The target in these notes is the sulfocyanin-like C-terminal domain-containing protein from Rhodobacter sp. SW2; sulfocyanins are blue copper proteins. The binder is a nanobody, a single antibody domain that makes contact mainly through three loops, CDR1, CDR2 and CDR3. Both chains are numbered sequentially from their first residue.

Target sequence: MTIVKRVFKYVLLPGALMAALAAPVLADTTVQAFLWDADQMENLATDLALGGTGDHSTAKFGVALSTDTVPAGKVTLAVTNMSENMFHEMLISPVPASGTLPLDPATGRVDEATGGSLGEVAEIEPGAKGTLTVDLTPGQYVVYCNLPGHWNAGMWSVLTVK

Starting nanobody: QVQLQESGGGLVQAGGSLRLSCTVSGRTYSNYIFGWFRQAAGKGREFVAAMILWDGKTYHTDSVKGRFTISKDSAKNTMYLQMNSLKPEDTAVYYCAHTRPSRPFLIPEGYENWGQGTQVTVSS

A model of the two together, with the target as the first chain:
């Protein structure tokens, strides 16, 4: 038993190692994103950030977020296409210093080569869902649909990362 | 599934006019893209015109701008190609097609569904 007592003093280090193994995991944040058409707007929860220019009286479609502000770190965007009749997609890009993403006037899409997309959920059929996980540093980001003409029609929301 | 059916082809003299129709049946979506393509004898299909359905924005290849107009009748679920000032080089089999809005829509490889084609022949 004397040998075991000496080994036991070193075994108390496993408690510190167990605490190191239990070291805080970086907080992951999930944001719900809803791709909505104008006829679905009444079905949205009232506490959503609706996005766009703020005037939704004439909006054809949009992006609503469960929150418009998250802490920096790993962020999961859980997207639902609420449309009954339209394909949509969801991208996320940093907002550039210019304050807007580069639009290709020939196609009505954000130019993906220069738009800085961090990832996408493409080809989201009506009623379908998807997820996108990205590591975000502090700043402003835009969550948007990049189908032809949708960005220019206001199909975006700003996500602030602190 | 989805079916596309062209009609309205035929023989016309140079300088004449013709209107093609494309009737769509089956499942489609409000922001799909419709295109007209043509294939002259011994050549591949080439882009003629397209429309994005949700906003009605149209695209035409340079050789038909000012002469051809793509349009729709949403109540009849029908697309049109009005062809004016026809030239012998417009002679081809004309196809309508449609595709998802995420696909390239100015080239035939982006289109998922095709009609059977209608012959347009422009005599000199």
């Amino acid at each position: 038993m004397t040998i075991v007592k000496r080994v036991f003093k070193y075994v108390l280090l496993p408690g510190a190692l167990m605490a190191a193994l239990a070291a805080p995991v970086l907080a992951d944040t999930t944001v719900q994103a809803f791709l909505w058409d104008a006829d679905q707007m009444e079905n949205l929860a009232t506490d959503l950030a609706l996005g766009g220019t703020g005037d939704h009286s004439t909006a054809k479609f949009g992006v609503a977020l469960s929150t418009d502000t998250v802490p920096a770190g790993k962020v999961t965007l859980a997207v639902t296409n609420m449309s009954e009749n339209m394909f949509h997609e969801m991208l996320i890009s940093p907002v550039p210093a210019s304050g807007t993403l580069p639009l290709d006037p020939a196609t009505g899409r954000v130019d993906e080569a220069t738009g800085g997309s961090l990832g996408e959920v493409a080809e989201i059929e009506p009623g379908a869902k998807g997820t996108l996980t990205v590591d975000l540093t502090p700043g402003q980001y835009v969550v948007y649909c990049n189908l032809p003409g949708h960005w220019n029609a206001g199909m975006w929301s700003v996500l602030t990362v602190k | 599934q989805v079916q596309l059916q062209e009609s309205g082809g035929g023989l016309v003299q140079a300088g004449g006019s013709l209107r093609l129709s494309c009737t769509v049946s089956g499942r489609t979506y409000s922001n799909y893209i419709f295109g007209w393509f043509r294939q002259a004898a011994g050549k591949g299909r080439e882009f003629v015109a397209a429309m994005i359905l949700w906003d009605g924005k149209t695209y035409h290849t340079d050789s038909v701008k000012g002469r051809f107009t793509i349009s729709k009748d949403s109540a009849k679920n029908t697309m049109y190609l009005q062809m004016n000032s026809l030239k012998p080089e417009d002679t081809a089999v004309y196809y309508c097609a449609h595709t998802r809005p995420s696909r390239p829509f100015l080239i035939p490889e982006g289109y998922e569904n095709w009609g059977q084609g209608t012959q347009v022949t422009v005599s000199s």

Every structure and every outcome below was computed, and none of the predicted effects on binding has been tested in the laboratory.

In the starting model, CDR1 lay along the target's Glu84 to Phe87 stretch. The side chain of binder Arg27 hydrogen-bonded to the backbone of Glu84, Ser30 paired backbone to backbone with Asn85, and Asn31 hydrogen-bonded to the backbone of Phe87. Binder Tyr29 and Tyr32 added aromatic contacts. In CDR2, Ile52 and Trp54 covered a patch around target Pro148, Phe61 and His150. In CDR3, Arg100 formed a salt bridge with target Glu123, Ser102 hydrogen-bonded to the same residue, and Pro101 rested against Phe87 and Leu147.

Each step below applied one or two mutations to the best design so far, called the reference. The starting nanobody was the first reference.

## Step 1: p.Pro101Val

The mutation p.Pro101Val, in CDR3, was far inferior by the score, so the reference stayed as it was. Pro101 had sat against target Phe87 and Leu147. With Val101 the modelled complex did not settle into a reliable arrangement, so there were no new contacts to compare. Valine is also nonpolar, which suggests that greasiness alone was not enough here.

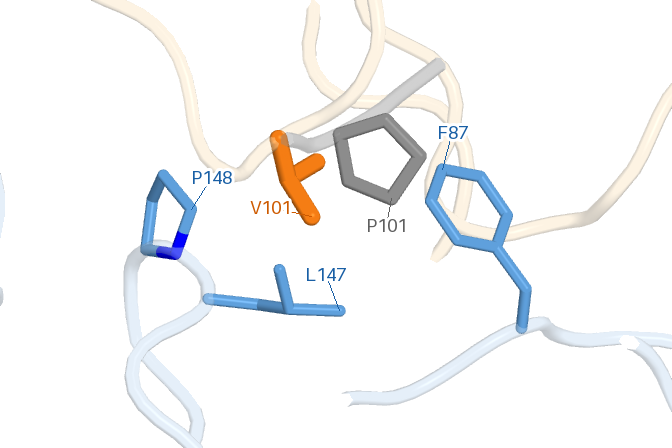
Close-up of p.Pro101Val with target Phe87, Leu147 and Pro148; the old side chain is gray, the new one orange and the target's residues blue. The close-ups each come from a single predicted structure, whose polar contacts are dashed; only those that persist from model to model count as bonds in the text.

## Step 2: p.Ser30Arg

In CDR1, p.Ser30Arg was predicted to be neutral, and the reference was kept. Ser30 paired with target Asn85 through its backbone and touched Asn85 and Met86. Arg30 did the same. The unchanged contacts probably account for the unchanged rank.

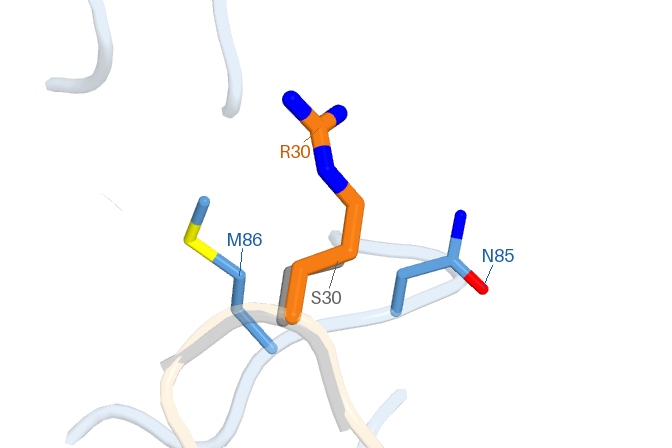
Close-up of p.Ser30Arg with target Asn85 and Met86.

## Step 3: p.Thr28Ile

The CDR1 mutation p.Thr28Ile was predicted to be beneficial and became part of the reference. Neither Thr28 nor Ile28 had a steady contact with the target. The one recorded gain was distant: binder Phe105, in CDR3, now rested on target Thr107. The contacts do not show how residue 28 would cause that, so the reason remains open.

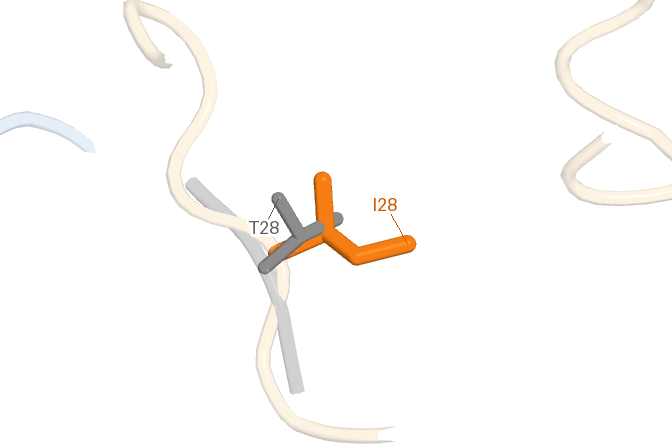
Close-up of p.Thr28Ile, where no target residue is close enough to be drawn.

## Step 4: p.Arg103Lys

Mutation p.Arg103Lys, in CDR3, ranked level with the reference, which did not change. Arg103 had made only marginal contact with target Arg109 and Glu123, and Lys103 made no steady contact at all. With so little to lose, a neutral result is unsurprising.

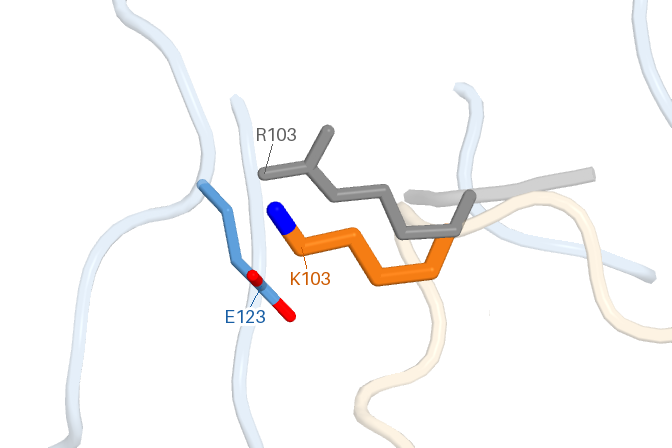
Close-up of p.Arg103Lys with target Glu123.

## Step 5: p.Leu106Tyr and p.Ile107Thr

These two neighboring CDR3 mutations, made together, were predicted to boost binding, and both were carried forward. Neither Leu106 nor Ile107 had touched the target steadily. Afterwards the side chain of binder Tyr106 hydrogen-bonded to the backbone of target Ala106, while Thr107 still made no steady contact. The new bond may have helped, since tyrosine has a hydroxyl group that leucine lacks, but the pair was not separated and the credit cannot be assigned.

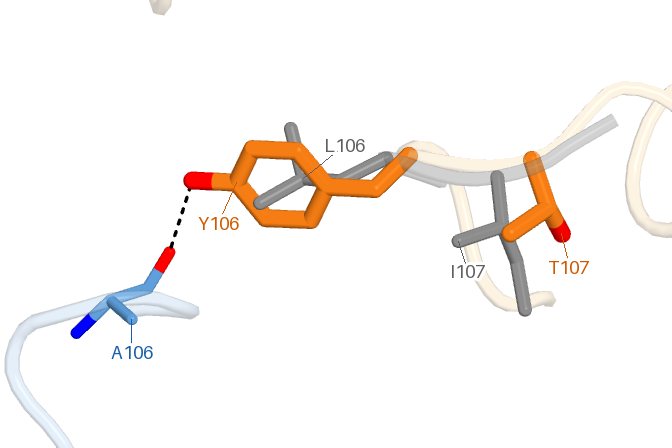
Close-up of p.Leu106Tyr and p.Ile107Thr with target Ala106.

## Step 6: p.Ile52Leu

By the score, p.Ile52Leu in CDR2 was neither superior nor inferior, and the reference stood. Both side chains rested on target Pro148, a reasonable result for two nonpolar residues of equal size. Elsewhere, binder Arg103 gained a salt bridge with target Glu123, without a visible benefit in rank.

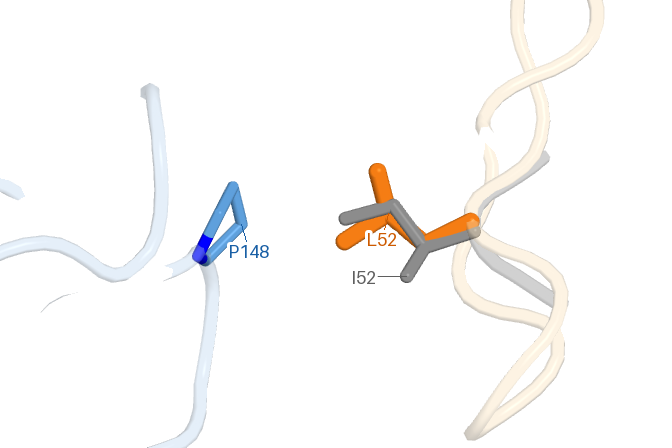
Close-up of p.Ile52Leu with target Pro148.

## Step 7: p.Ser30His

Here p.Ser30His was predicted to be neutral, and it was not carried forward. His30 kept the backbone pairing with target Asn85 and the contacts with Asn85 and Met86. As with arginine in step 2, the larger side chain was tolerated without adding a contact.

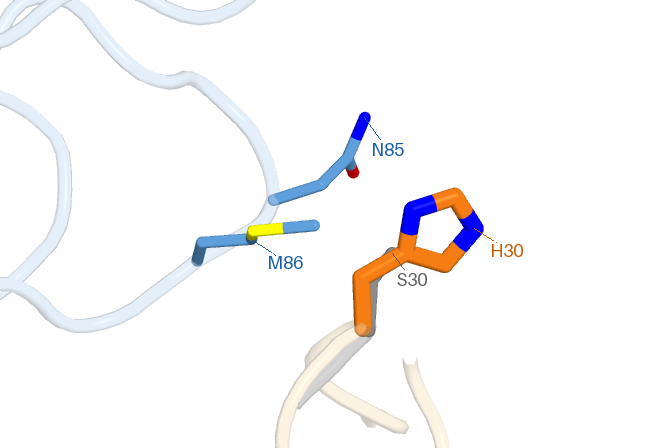
Close-up of p.Ser30His with target Asn85 and Met86.

## Step 8: p.Tyr29Asp

Mutation p.Tyr29Asp, in CDR1, was predicted to destabilize the complex severely, and the reference was retained. Tyr29 had covered target Asn85, Phe87 and Pro126; Asp29 only grazed Asn85. Nearby, Arg27 lost its bond to the backbone of target Glu84, and Ser30 lost its backbone pairing with Asn85. A likely reason is that a small charged side chain cannot replace a broad aromatic one.

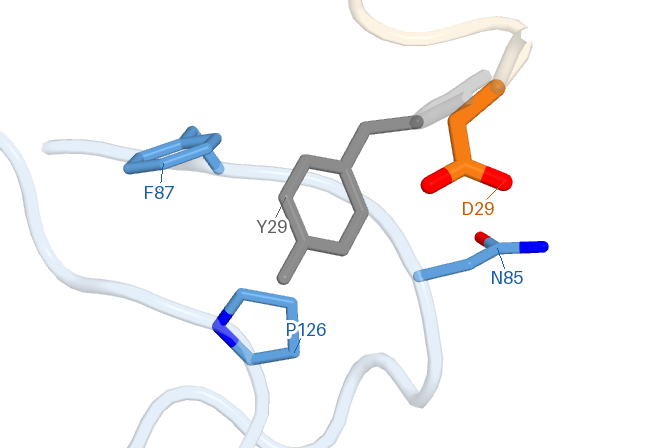
Close-up of p.Tyr29Asp with target Asn85, Phe87 and Pro126.

## Step 9: p.Arg100Pro

In CDR3, p.Arg100Pro ranked far lower than the reference, which remained in place. Arg100 had touched target Phe87 and formed a salt bridge with Glu123; Pro100 kept only the Phe87 contact. Binder Arg103 picked up a salt bridge with Glu123, but Phe105 and Tyr106 lost their contacts with target Thr107 and Ala106. Proline carries no charge to offer the glutamate, which probably contributed.

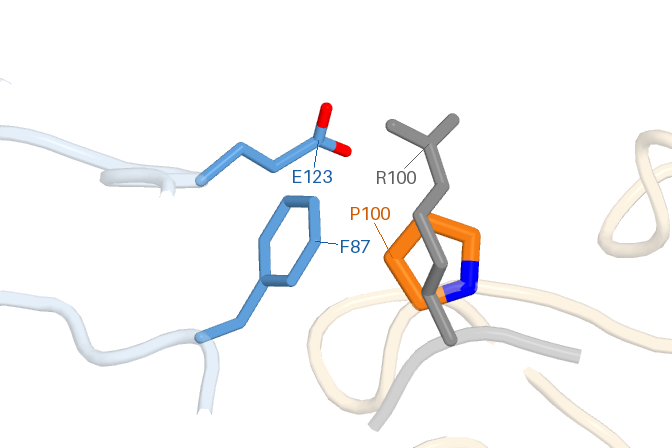
Close-up of p.Arg100Pro with target Phe87 and Glu123.

## Step 10: p.Phe105Leu

The CDR3 mutation p.Phe105Leu was predicted to be deleterious, and the reference was unchanged. Phe105 had rested on target Thr107, whereas Leu105 made no steady contact. A new hydrogen bond from the backbone of binder Ser102 to target Glu123 did not make up the difference. Leucine is nonpolar too, but it lacks the aromatic ring, which may be what mattered.

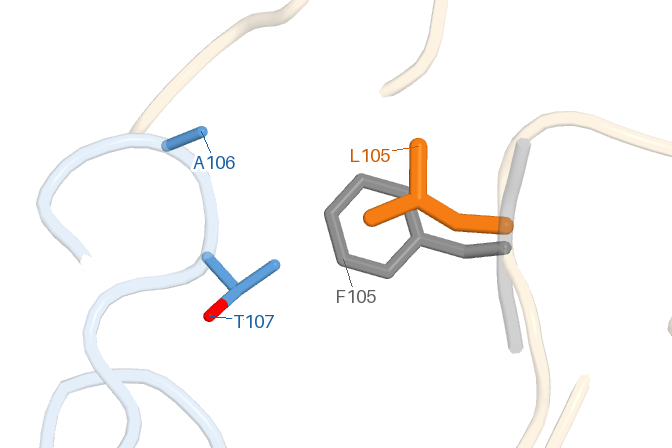
Close-up of p.Phe105Leu with target Ala106 and Thr107.

## Step 11: p.Ile52Thr and p.Arg100Lys

Together, p.Ile52Thr in CDR2 and p.Arg100Lys in CDR3 were inferior by the score, and neither was kept. Thr52 still rested on target Pro148. Lys100 still touched Phe87 but lost the contact and salt bridge with Glu123, although binder Arg103 gained one there. The lost salt bridge is a plausible cause, yet the paired test cannot exclude a cost from threonine.

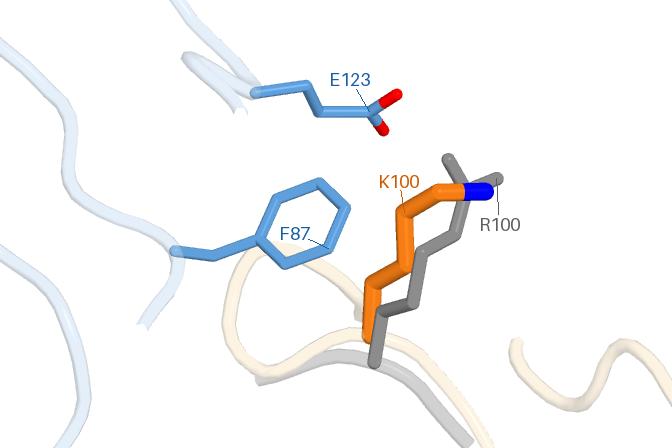
Close-up of p.Arg100Lys with target Phe87 and Glu123.

## Step 12: p.Leu53Gly

Mutation p.Leu53Gly, in CDR2, was predicted to stabilize the complex and joined the reference. Residue 53 had no steady target contact before or after. The gains were elsewhere in the binder: the Ser30 side chain bonded to the backbone of target Asn85, Trp54 reached Ala153, and Arg103 formed a salt bridge with Glu123. Removing an idle nonpolar side chain may have allowed these changes, but the contacts do not prove it.

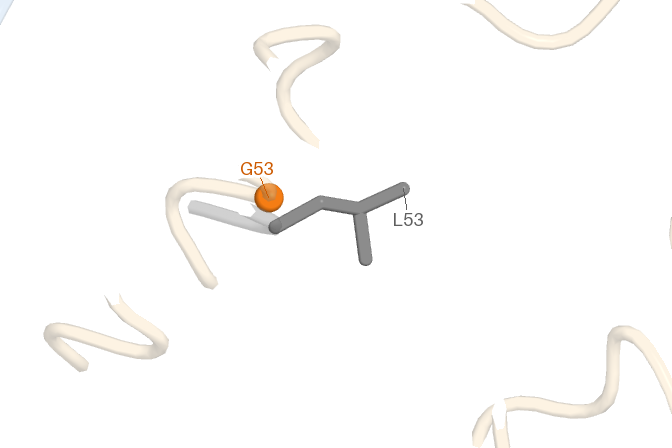
Close-up of p.Leu53Gly, where no target residue is close enough to be drawn.

## Step 13: p.Asn31Gln

In CDR1, p.Asn31Gln was predicted to diminish binding greatly, and the reference was kept. Gln31 still touched target Met86 and Phe87 but lost the hydrogen bond to the backbone of Phe87. Arg27 and Tyr29 also lost contacts, with Glu84 and with Asn85 and Pro126 respectively. The two side chains carry the same amide group, so the extra length of glutamine is the likely problem.

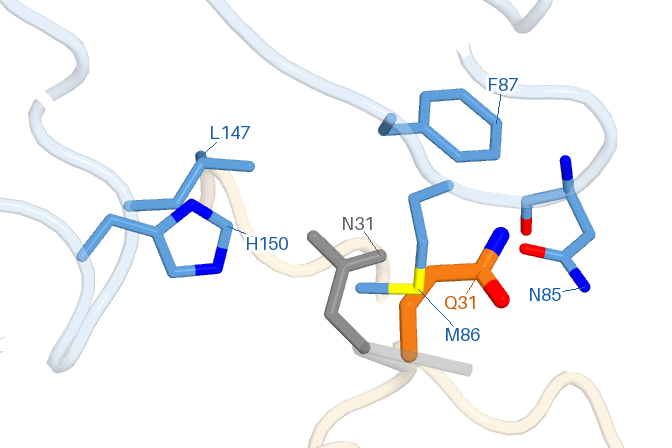
Close-up of p.Asn31Gln with target Asn85, Met86, Phe87, Leu147 and His150.

## Step 14: p.Phe105Gln

At the CDR3 position seen in step 10, p.Phe105Gln was far inferior by the score and was not adopted. Gln105 made only fleeting contact with target Ala106, Thr107 and Pro148. Binder Trp54 lost Ala153, and Arg103 lost its salt bridge with Glu123. A polar, non-aromatic side chain appears to be a poor substitute for phenylalanine here.

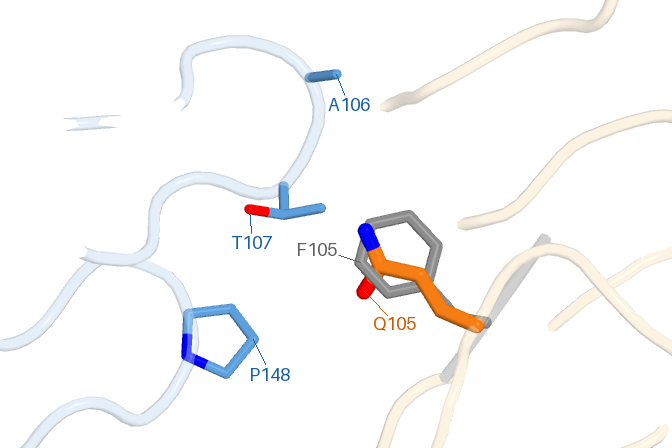
Close-up of p.Phe105Gln with target Ala106, Thr107 and Pro148.

## Step 15: p.Ser30Arg, on the newer reference

Repeated on the updated reference, p.Ser30Arg was again predicted to be neutral, and Ser30 stayed. By now the serine side chain also hydrogen-bonded to Asn85, including its backbone. Arg30 lost those bonds but kept the backbone pairing and the contacts with Asn85 and Met86. The extra serine bonds therefore seem to have counted for little.

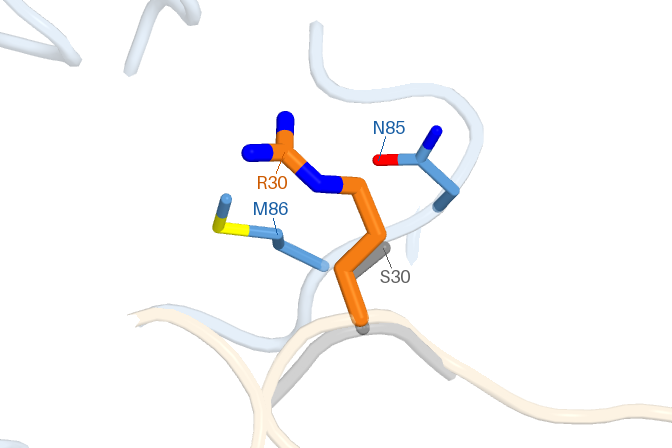
Close-up of p.Ser30Arg on the newer reference, with target Asn85 and Met86.

## Step 16: p.Tyr106Asp

The CDR3 mutation p.Tyr106Asp was predicted to be strongly deleterious, leaving the reference as it was. Tyr106 had touched target Ala106 and bonded to its backbone; Asp106 made no steady contact. Binder Phe105 also lost target Thr107, and the Ser102 backbone lost its bond to target Arg109. Aspartate is smaller and has no aromatic ring, which probably explains the lost contact.

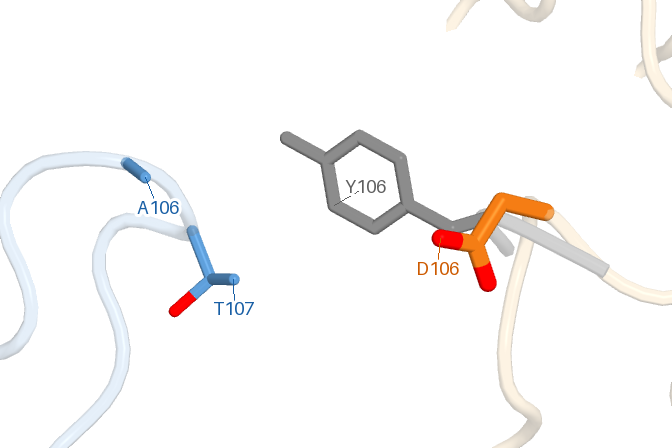
Close-up of p.Tyr106Asp with target Ala106 and Thr107.

## Step 17: p.Ser30His, on the newer reference

This time p.Ser30His ranked far below the reference and was dropped, unlike its neutral result in step 7. His30 lost the serine side chain's bonds to Asn85, but so had Arg30 in step 15 at no cost. What differed was further away: Trp54 lost target Ala153, Phe105 lost Thr107, and Tyr106 lost its packing against Ala106. Why histidine would cause this is not clear from the contacts.

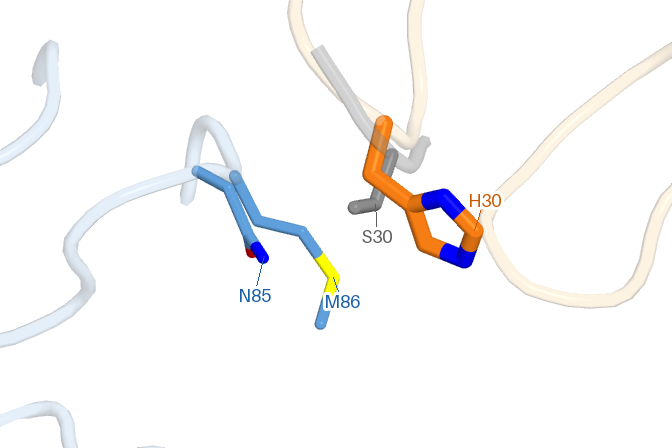
Close-up of p.Ser30His on the newer reference, with target Asn85 and Met86.

## Step 18: p.Arg100Phe and p.Arg103Gln

These paired CDR3 mutations were predicted to destabilize the complex severely, and neither was accepted. Phe100 kept the contact with target Phe87, and Gln103 hydrogen-bonded to Glu123, but both arginine salt bridges with Glu123 were gone. Losing two positive charges opposite a glutamate is a likely reason, though the test does not divide the blame between them.

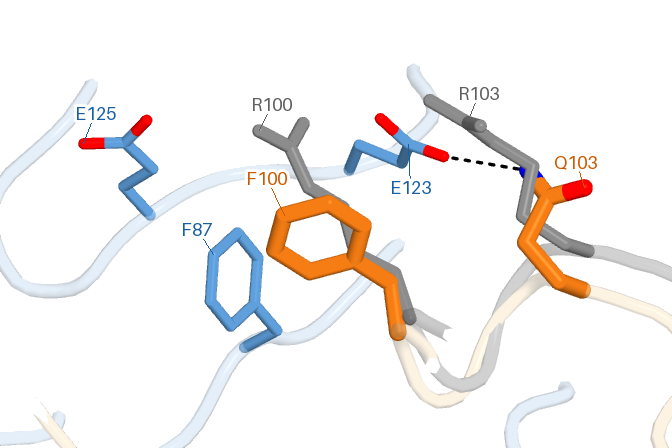
Close-up of p.Arg100Phe and p.Arg103Gln with target Phe87, Glu123 and Glu125.

## The final design and its lessons

The best design was the reference set at step 12. It carried p.Thr28Ile, p.Leu53Gly, p.Leu106Tyr and p.Ile107Thr, and it ranked far higher than the starting nanobody.

Final nanobody: QVQLQESGGGLVQAGGSLRLSCTVSGRIYSNYIFGWFRQAAGKGREFVAAMIGWDGKTYHTDSVKGRFTISKDSAKNTMYLQMNSLKPEDTAVYYCAHTRPSRPFYTPEGYENWGQGTQVTVSS

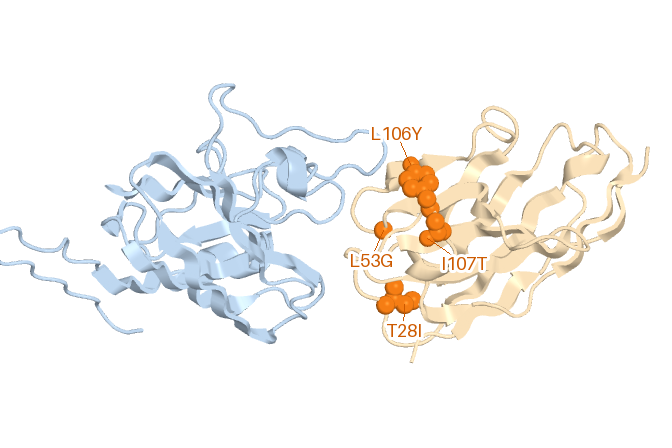
The whole final complex, with the target pale blue, the binder pale orange, and the side chains that differ from the start shown as orange spheres.

For this target, the predictions favored a binder that matched three areas. Along target Glu84 to Phe87, CDR1 did best with an aromatic Tyr29 and with Asn31, whose length suited the bond to the Phe87 backbone. Position 30 was more forgiving: arginine was neutral twice, but histidine was neutral once and strongly unfavorable later, so tolerance there depended on the rest of the design.

Near Glu123, the predictions favored positive charge, above all Arg100. Proline there ranked far lower, and the lysine and phenylalanine versions also fell, though each came with a second mutation. Arg103 looked less critical on its own, since lysine was neutral before its salt bridge had formed. Pro101, between Phe87 and Leu147, was best left alone. Glu112 of the binder lies close to Glu123 with the same charge, an untested spot that may merit attention.

Around target Ala106 and Thr107, aromatic side chains were preferred: Phe105 over leucine or glutamine, and Tyr106 over aspartate. Against Pro148, isoleucine and leucine at position 52 served equally well, while threonine was tried only alongside another change.

Finally, positions without direct contact still mattered. Ile28 and Gly53 each ranked higher for reasons the contacts only partly suggest. The predictions advise against trading the aromatic residues for small or polar ones, removing the charge opposite Glu123, or assuming that a chemically similar residue will fit.